Target, TraK domain-containing protein from unclassified *Pseudomonas* (possibly one domain of it): MVQRLPNIGNVIAYPKVRYSGPEYDIYRYSLQGTSKTDIDLDEGTFYSEGVRAVSFFPTATLRAGMTTDVFIVSDKSATRN
Starting design, an antibody Fv: VH: EVQLLESGGGLVQPGGSLRLSCAASGFTFSKHAMSWVRQAPGKGLEWVSAIEGKIGFPYYADSVKGRFTISRDNSKNTLYLQMNSLRAEDTAVYYCAKLTWAFDYWGQGTLVTVSS VL: DIQMTQSPSSLSASVGDRVTITCRASQSVILSLNWYQQKPGKAPKLLIYAADSLRSGVPSRFSGSGSGTDFTLTISSLQPEDFATYYCQQISIPDSFTFGQGTKVEIK

In silico complex, binder last:
């Protein structure tokens, strides 16, 4: 089950898939832009306890009608059970 | 200025292997996704593979999955494509491209010929 | 995969003509549609991104329109340097960046 992201201004986040690995999970969300001007996504918005890395594909810049994915690499067993 | 320079193309027999390289300059390589696009002689453009900039998560077209491996070395500003189990239909010019909302910069291409 | 179909596959036109090329996606790509120009022996060149956004340095005679599944590239007054093959491309699905088959524009 993919976790919902908090509300992010000018961006609608859709959970897509969780990739389960031996030490980490990767959460992939589709981000849809809503702003008429380009906005640059901030990796810091997606960090929280247990998150090791955040990355965007194909790009960290969005505007209305465009999408990009965010990959959130998170600890699997270190956060708790 | 953004520059992309492919190398490593050549003639190879079916079933063989080849490794393509793309040297990048003029932008922060590690912050940008990269892609390989190919074009068979006289044919259209075909997307082959892409790779995320920071984590290096790879993507492949179905036609190359299991045979090609995209990789990057961010310390050398270089993109790679390892091509294994090559087939005649892999014959094409292979372009390296910088990926944002589009392929906004392209290299000049390197020719791969797979022939007996 | 999203299939991208261009029309026509080729056309002949004279300098000064208005040229229209269409692109249809097999499912909605919203605005994630790009147009490229390729001249013989050269790498493709980005003309338009996000359906209608003209890349810096591209002449204003080029324009894009459409959304969802139906898109159009228009050259308002064809110039000698516009003889090329034009490709549409969808980038809506990150693991399948499919191109149209191309439209060759030739001198009449």
């Amino acid at each position: 089950m993919v976790q919902r992201l908090p509300n992010i201004g000018n961006v609608i986040a859709y959970p897509k898939v969780r990739y389960s690995g031996p030490e980490y999970d990767i959460y992939r969300y589709s981000l849809q832009g809503t702003s008429k001007t380009d906005i640059d996504l901030d990796e810091g918005t997606f960090y929280s306890e247990g998150v090791r890395a955040v990355s965007f594909f194909p790009t960290a810049t969005l505007r209305a009608g465009m999408t990009t994915d965010v990959f959130i690499v998170s600890d699997k067993s270190a956060t708790r059970n | 200025e953004v520059q992309l320079l492919e190398s490593g193309g050549g003639l190879v027999q079916p079933g063989g292997s080849l490794r393509l390289s793309c040297a990048a300059s003029g932008f922060t390589f590690s912050k940008h996704a990269m892609s390989w696009v190919r074009q068979a002689p006289g044919k259209g453009l075909e997307w082959v593979s892409a790779i995320e900039g920071k984590i290096g998560f790879p993507y492949y077209a179905d036609s190359v999955k299991g045979r090609f491996t995209i990789s990057r070395d961010n310390s050398k500003n270089t993109l790679y494509l390892q091509m294994n189990s090559l087939r005649a239909e892999d014959t094409a010019v292979y372009y390296c491209a910088k990926l944002t909302w589009a392929f906004d910069y392209w290299g000049q291409g390197t020719l791969v010929t797979v022939s007996s | 995969d999203i299939q991208m179909t261009q029309s026509p596959s080729s056309l002949s036109a004279s300098v000064g003509d208005r040229v229209t090329i269409t692109c249809r996606a097999s499912q909605s790509v919203i605005l994630s549609l790009n147009w490229y120009q390729q001249k013989p022996g050269k790498a493709p060149k980005l003309l338009i991104y996000a359906a209608d956004s003209l890349r810096s340095g591209v002449p204003s005679r080029f324009s894009g329109s459409g959304s969802g599944t139906d898109f159009t590239l228009t050259i308002s007054s064809l110039q000698p340097e516009d003889f090329a093959t034009y490709y549409c491309q969808q980038i809506s699905i990150p693991d399948s960046f499919t191109f149209g088959q191309g439209t060759k524009v030739e001198i009449k």

Everything here, structures and binding effects alike, is predicted; nothing has been measured. Numbering is sequential along each chain, not an antibody scheme.

In the starting model, the site centers on target F57, an exposed aromatic residue on a strand. VH A33, A50, F57, Y59 and L99 gather on or near it, as do VL P94 and F97. To one side, VH K54 forms a salt bridge with target E43, and VH E52 hydrogen-bonds to target S55. To the other, VH W101 lies against target T59, T61 and M66, while VL I30 and L31 cover target G65 and VL S53 hydrogen-bonds to target R63.

**Variant 1: VH Y59L with VL D95S**

Binding to the target under VH Y59L and VL D95S is predicted to be preserved, so the starting design remains the current lead. VH Y59, in CDR-H2, packs on target F57, and leucine does the same. VL D95, in CDR-L3, has no steady target contact before or after its swap to serine. One greasy side chain probably replaces another here at little cost.

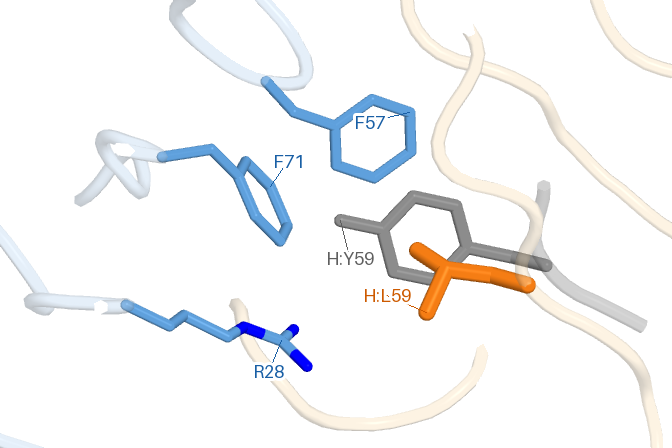
Close-up of VH Y59L near target R28, F57 and F71, with the old side chain in gray, the new one in orange and target residues in blue. Only one of the repeated predictions is pictured each time, with dashes for its possible hydrogen bonds; the discussion ignores those that don't recur across predictions.

**Variant 2: VH L99I**

Checked in silico, VH L99I looks like a binder downgrade, and the current lead stays. L99, in CDR-H3, packs on target F57 and P58. The model cannot place isoleucine reliably, so its contacts are unknown. Isoleucine is as greasy as leucine but branches differently, so side-chain shape may matter in this spot.

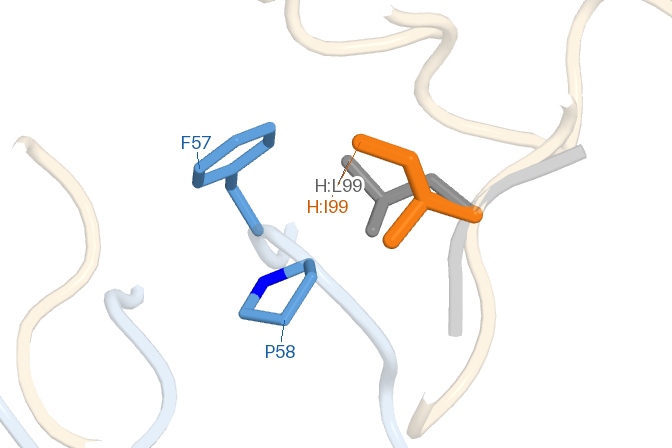
Close-up of VH L99I beside target F57 and P58.

**Variant 3: VH I55Y and W101R with VL S32W**

The VH I55Y, VH W101R and VL S32W variant, modelled in complex with the target, is seemingly a much weaker binder, and the lead is unchanged. In the lead, VH I55 packs on target S55 and V73, VH W101 on target T59, T61 and M66, and VL S32 makes slight contact with target G65, M66 and T67. None of the three new side chains has a dependable position. Arginine's charge may suit greasy M66 poorly, but the loss cannot be divided among the swaps.

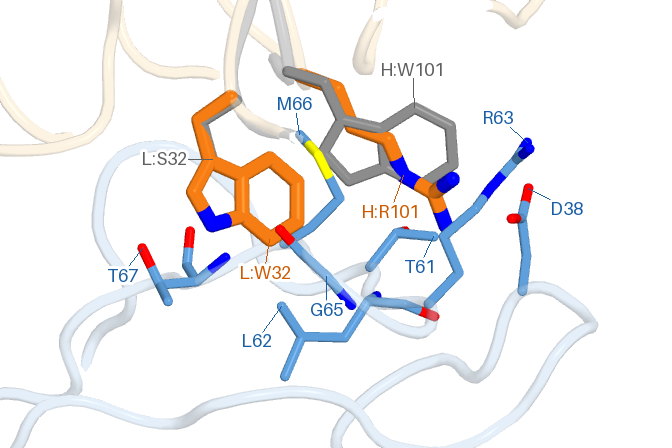
Close-up of VH W101R and VL S32W, laid onto the earlier design's pose, around target D38, T61, L62, R63, G65, M66 and T67.

**Variant 4: VH Y59W with VL L31V**

Swapped into the current lead, VH Y59W and VL L31V are not expected to alter binding to the target, and the lead stays as it was. Tryptophan keeps the packing on target F57 and adds target F71, as its larger ring system might allow. In CDR-L1, valine packs on target G65 just as leucine did. The extra F71 contact brings no predicted gain.

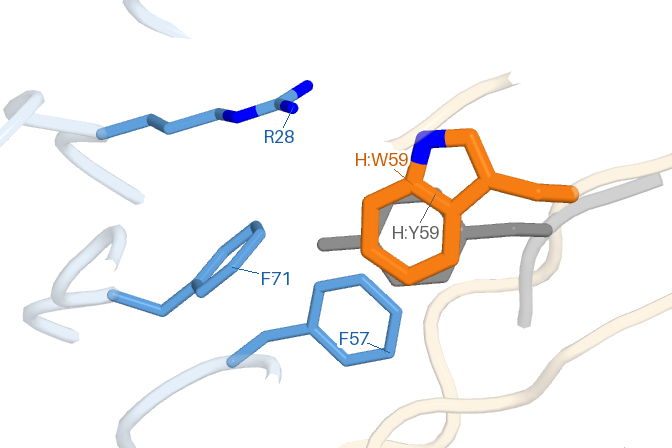
Close-up of VH Y59W near target R28, F57 and F71.

**Variant 5: VH L99G with VL D95E**

The predicted binding of the VH L99G and VL D95E variant falls far below that of the current lead, which is kept. L99 covers target F57 and P58; glycine has no side chain to do so, a likely contributor to the loss. VL D95 had no steady contact to lose. Neither new residue is placed with confidence, and the two swaps are not separated.

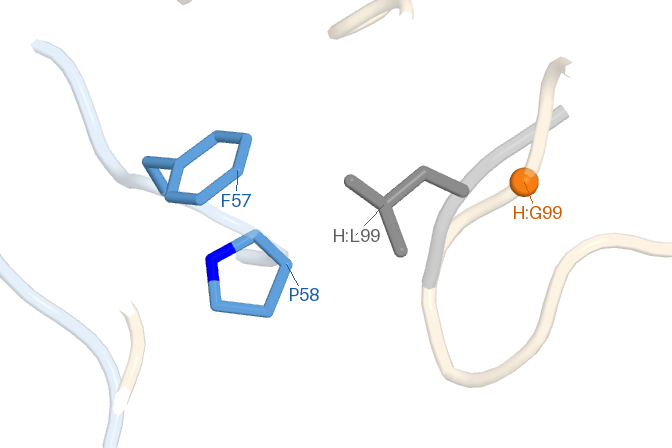
Close-up of VH L99G beside target F57 and P58.

**Variant 6: VH W101M with VL I91N**

Here VH W101M and VL I91N are predicted to raise binding, and the pair becomes the current lead. Methionine still packs on target T61 and M66 but gives up T59. In CDR-L3, VL I91 only grazed target P58, and asparagine has no steady contact. VH I55 also loses its packing on target S55. The contacts do not explain the gain, nor which swap supplies it.

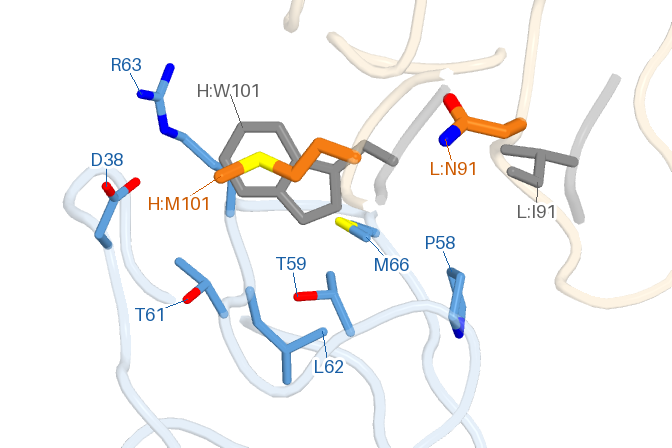
Close-up of VH W101M and VL I91N around target D38, P58, T59, T61, L62, R63 and M66.

**Variant 7: VH Y59L with VL S53H**

Binding to the target under VH Y59L and VL S53H is predicted to be impaired, so the lead holds. In this lead, VH Y59 packs on target F57 and F71 and hydrogen-bonds to target D69; leucine keeps only F57. Having no polar group, it cannot replace the D69 bond, which may be why the swap looks less harmless than in the starting design. In CDR-L2, histidine keeps the hydrogen bond to target R63 and packs on it too. VL D95 gains a salt bridge with target R28, evidently without rescuing the variant.

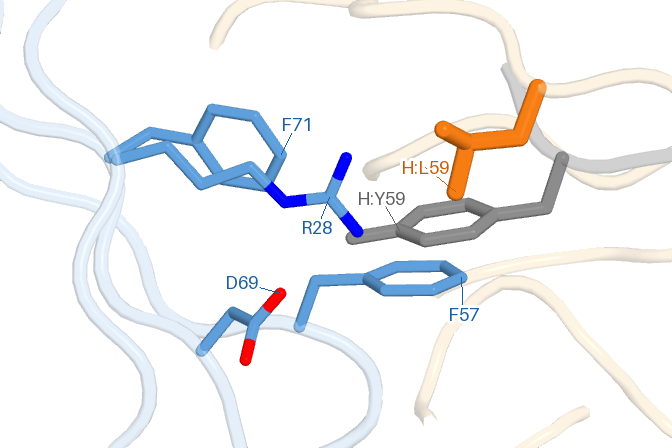
Close-up of VH Y59L near target R28, F57, D69 and F71.

**Variant 8: VL P94T**

Checked in silico, VL P94T looks like a large binder upgrade and becomes the current lead. Proline, in CDR-L3, packs on target F57, T67 and D69. Threonine keeps all three, adds T68 and hydrogen-bonds to D69. Its polar hydroxyl, which proline lacks, plausibly accounts for much of the gain, and no other swap shares the credit.

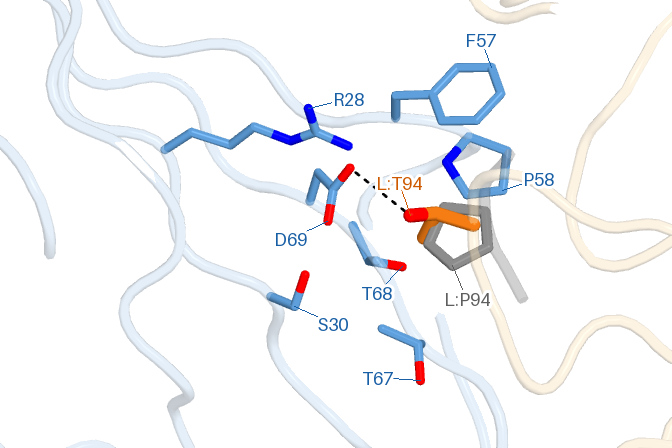
Close-up of VL P94T among target R28, S30, F57, P58, T67, T68 and D69.

**Variant 9: VH T100S with VL I30L**

The VH T100S and VL I30L variant, modelled in complex with the target, is seemingly a much weaker binder, and the lead is retained. VH T100, in CDR-H3, packs on target T59; the smaller serine makes only slight contact with P58 and T59. VL I30 packs on target A64 and G65, while leucine holds only G65. Elsewhere, VH Y59 loses its hydrogen bond to target D69. Both swaps are mild, and the contacts do not show which one matters more.

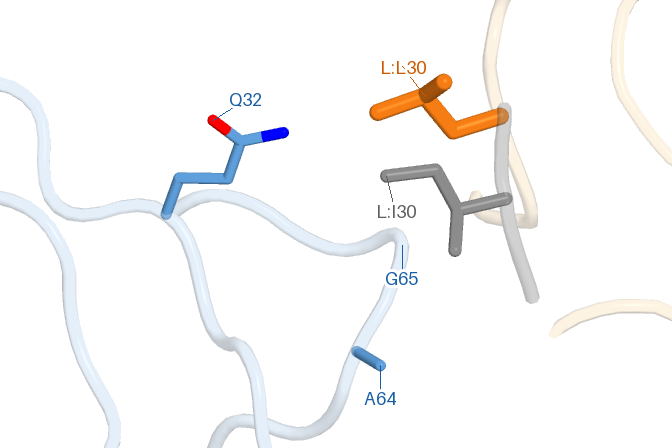
Close-up of VL I30L near target Q32, A64 and G65.

**Variant 10: VH K54Q and T100F with VL S53N**

Swapped into the current lead, VH K54Q, VH T100F and VL S53N are together predicted to impair binding severely, and the lead stands. VH K54 has a salt bridge with target E43, a hydrogen bond to the backbone of V54 and packing on S55. Glutamine, being uncharged, cannot form that salt bridge, and it leaves only faint contact with E43 and S55. Phenylalanine at VH 100 still packs on target T59, and VL N53 still hydrogen-bonds to target R63. The lost charge pair is a plausible cause, though not an isolated one.

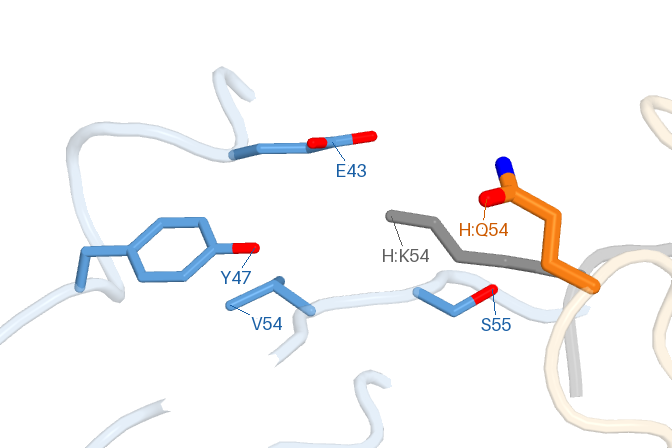
Close-up of VH K54Q near target E43, Y47, V54 and S55.

**Variant 11: VH F57L and L99I**

The predicted binding of the VH F57L and L99I variant is far below that of the current lead, which is kept. VH F57, in CDR-H2, packs on target Y19 and F71; leucine, smaller and without a ring, reaches only F71. Isoleucine at VH 99 keeps target P58 but loses F57. L99I alone already looked harmful in the starting design, so the blame is probably shared.

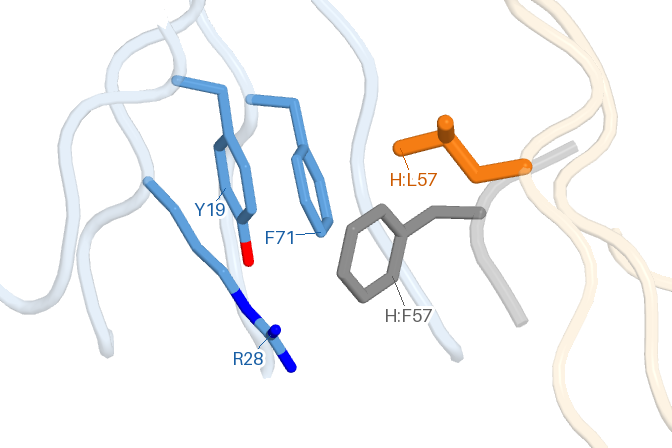
Close-up of VH F57L near target Y19, R28 and F71.

**Variant 12: VH M101P**

Here VH M101P is predicted to lower binding sharply, and the lead does not change. Methionine packs on target T61, L62 and M66. Proline holds M66 and picks up P58 and T59, but loses T61 and L62. VL I30 and L31 also lose their packing on target A64. Proline is shorter and more rigid, which may suit this stretch of CDR-H3 badly.

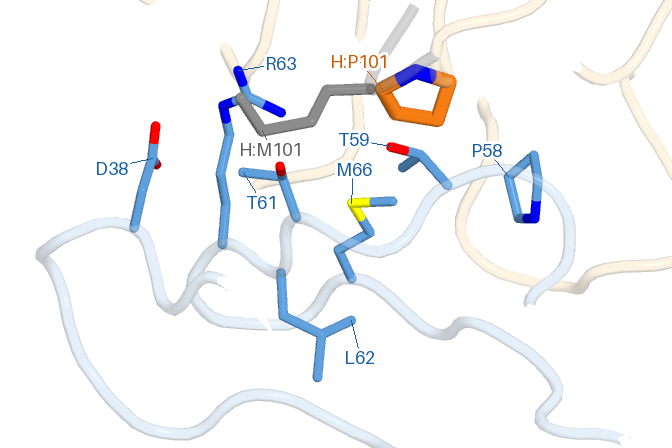
Close-up of VH M101P around target D38, P58, T59, T61, L62, R63 and M66.

**Variant 13: VL S53D and F97Y**

Binding to the target under VL S53D and F97Y is predicted to be improved, and the pair joins the current lead. The hydrogen bond from VL S53 to target R63 gives way to a salt bridge from aspartate, a natural match of opposite charges. VL Y97, in CDR-L3, packs on target F57 as phenylalanine did. The new salt bridge is the likelier source of the gain, but the swaps are not tested apart.

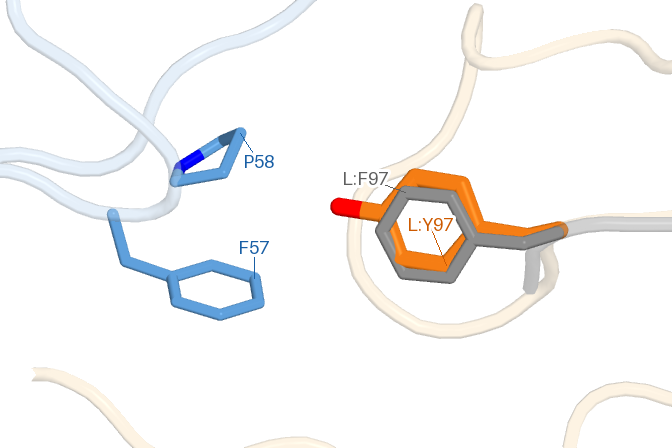
Close-up of VL F97Y beside target F57 and P58.

**Variant 14: VH M101R**

Checked in silico, VH M101R looks like a binder downgrade, and the current lead stays. Arginine gains a salt bridge with target D38 and keeps T61 and M66, but loses L62. It also brings positive charge close to target R63, and that repulsion may outweigh the new pairing.

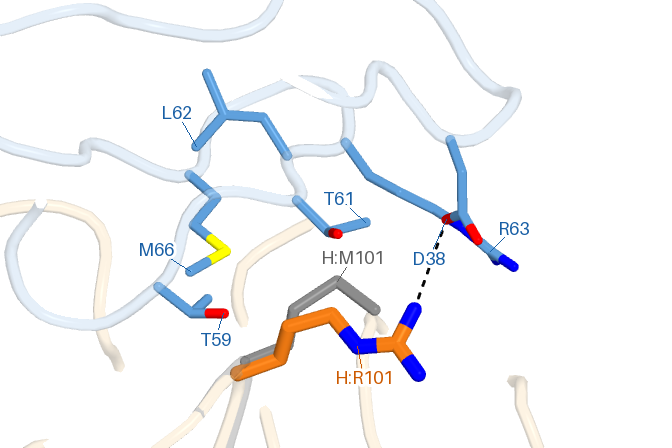
Close-up of VH M101R around target D38, T59, T61, L62, R63 and M66.

**Variant 15: VH G56L with VL V29I and S32A**

The VH G56L, VL V29I and VL S32A variant, modelled in complex with the target, is seemingly a stronger binder and becomes the current lead. VH L56, like glycine, has no steady target contact. VL I29 touches target A64 and G65 as lightly as valine did, and VL A32 keeps serine's packing on G65 and M66. Elsewhere, VL D52 gains a salt bridge with target K36, and VL N91 a backbone-to-backbone hydrogen bond with T67. These may help, but no single swap can be credited.

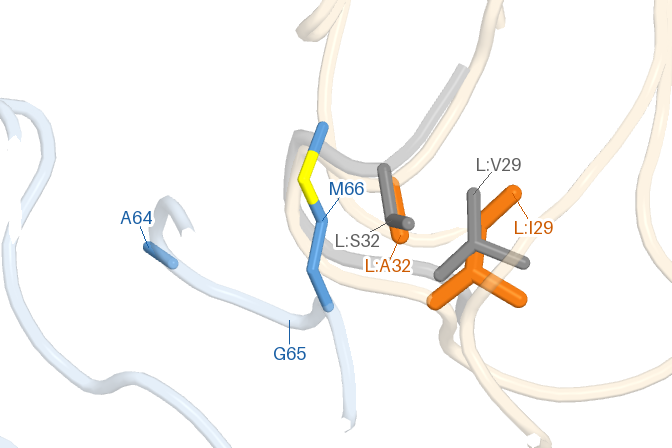
Close-up of VL S32A and V29I near target A64, G65 and M66.

**The final design**

The last variant is the overall best, predicted to bind far better than the starting design. It carries VH G56L and W101M, and VL V29I, S32A, S53D, I91N, P94T and F97Y.

Final design: VH: EVQLLESGGGLVQPGGSLRLSCAASGFTFSKHAMSWVRQAPGKGLEWVSAIEGKILFPYYADSVKGRFTISRDNSKNTLYLQMNSLRAEDTAVYYCAKLTMAFDYWGQGTLVTVSS VL: DIQMTQSPSSLSASVGDRVTITCRASQSIILALNWYQQKPGKAPKLLIYAADDLRSGVPSRFSGSGSGTDFTLTISSLQPEDFATYYCQQNSITDSYTFGQGTKVEIK

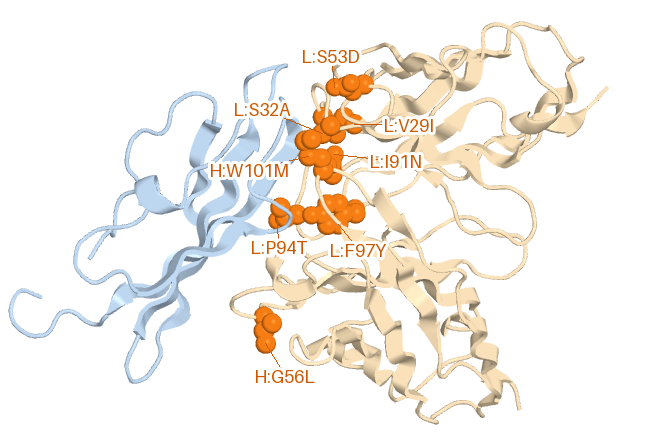
The whole final complex, with the target in pale blue, the binder in pale orange and the side chains that differ from the start as orange spheres.

**What this target wants from a binder**

The predictions favor a greasy, partly aromatic surface around target F57, edged with well-matched polar and charged contacts. VH 99 is best left as leucine: isoleucine alone looks worse, and glycine fails in a pair. VH F57 appears to need its ring, although leucine was tried only alongside L99I. VH 59 tolerates leucine or tryptophan in the starting design, but tyrosine looks the safer choice once it bonds to target D69.

At VH 101, methionine is favored, while proline and arginine each look harmful on their own. VL 94 wants threonine, the clearest single gain. Charge should complement the target: lysine at VH 54 facing E43, and probably aspartate at VL 53 facing R63. Added positive charge near R63 is best avoided. VL 32 seems to suit a small residue, and tryptophan there appears only in a failed trio. The roles of VH 100 and VL 30 remain less certain, because their swaps were never tested alone.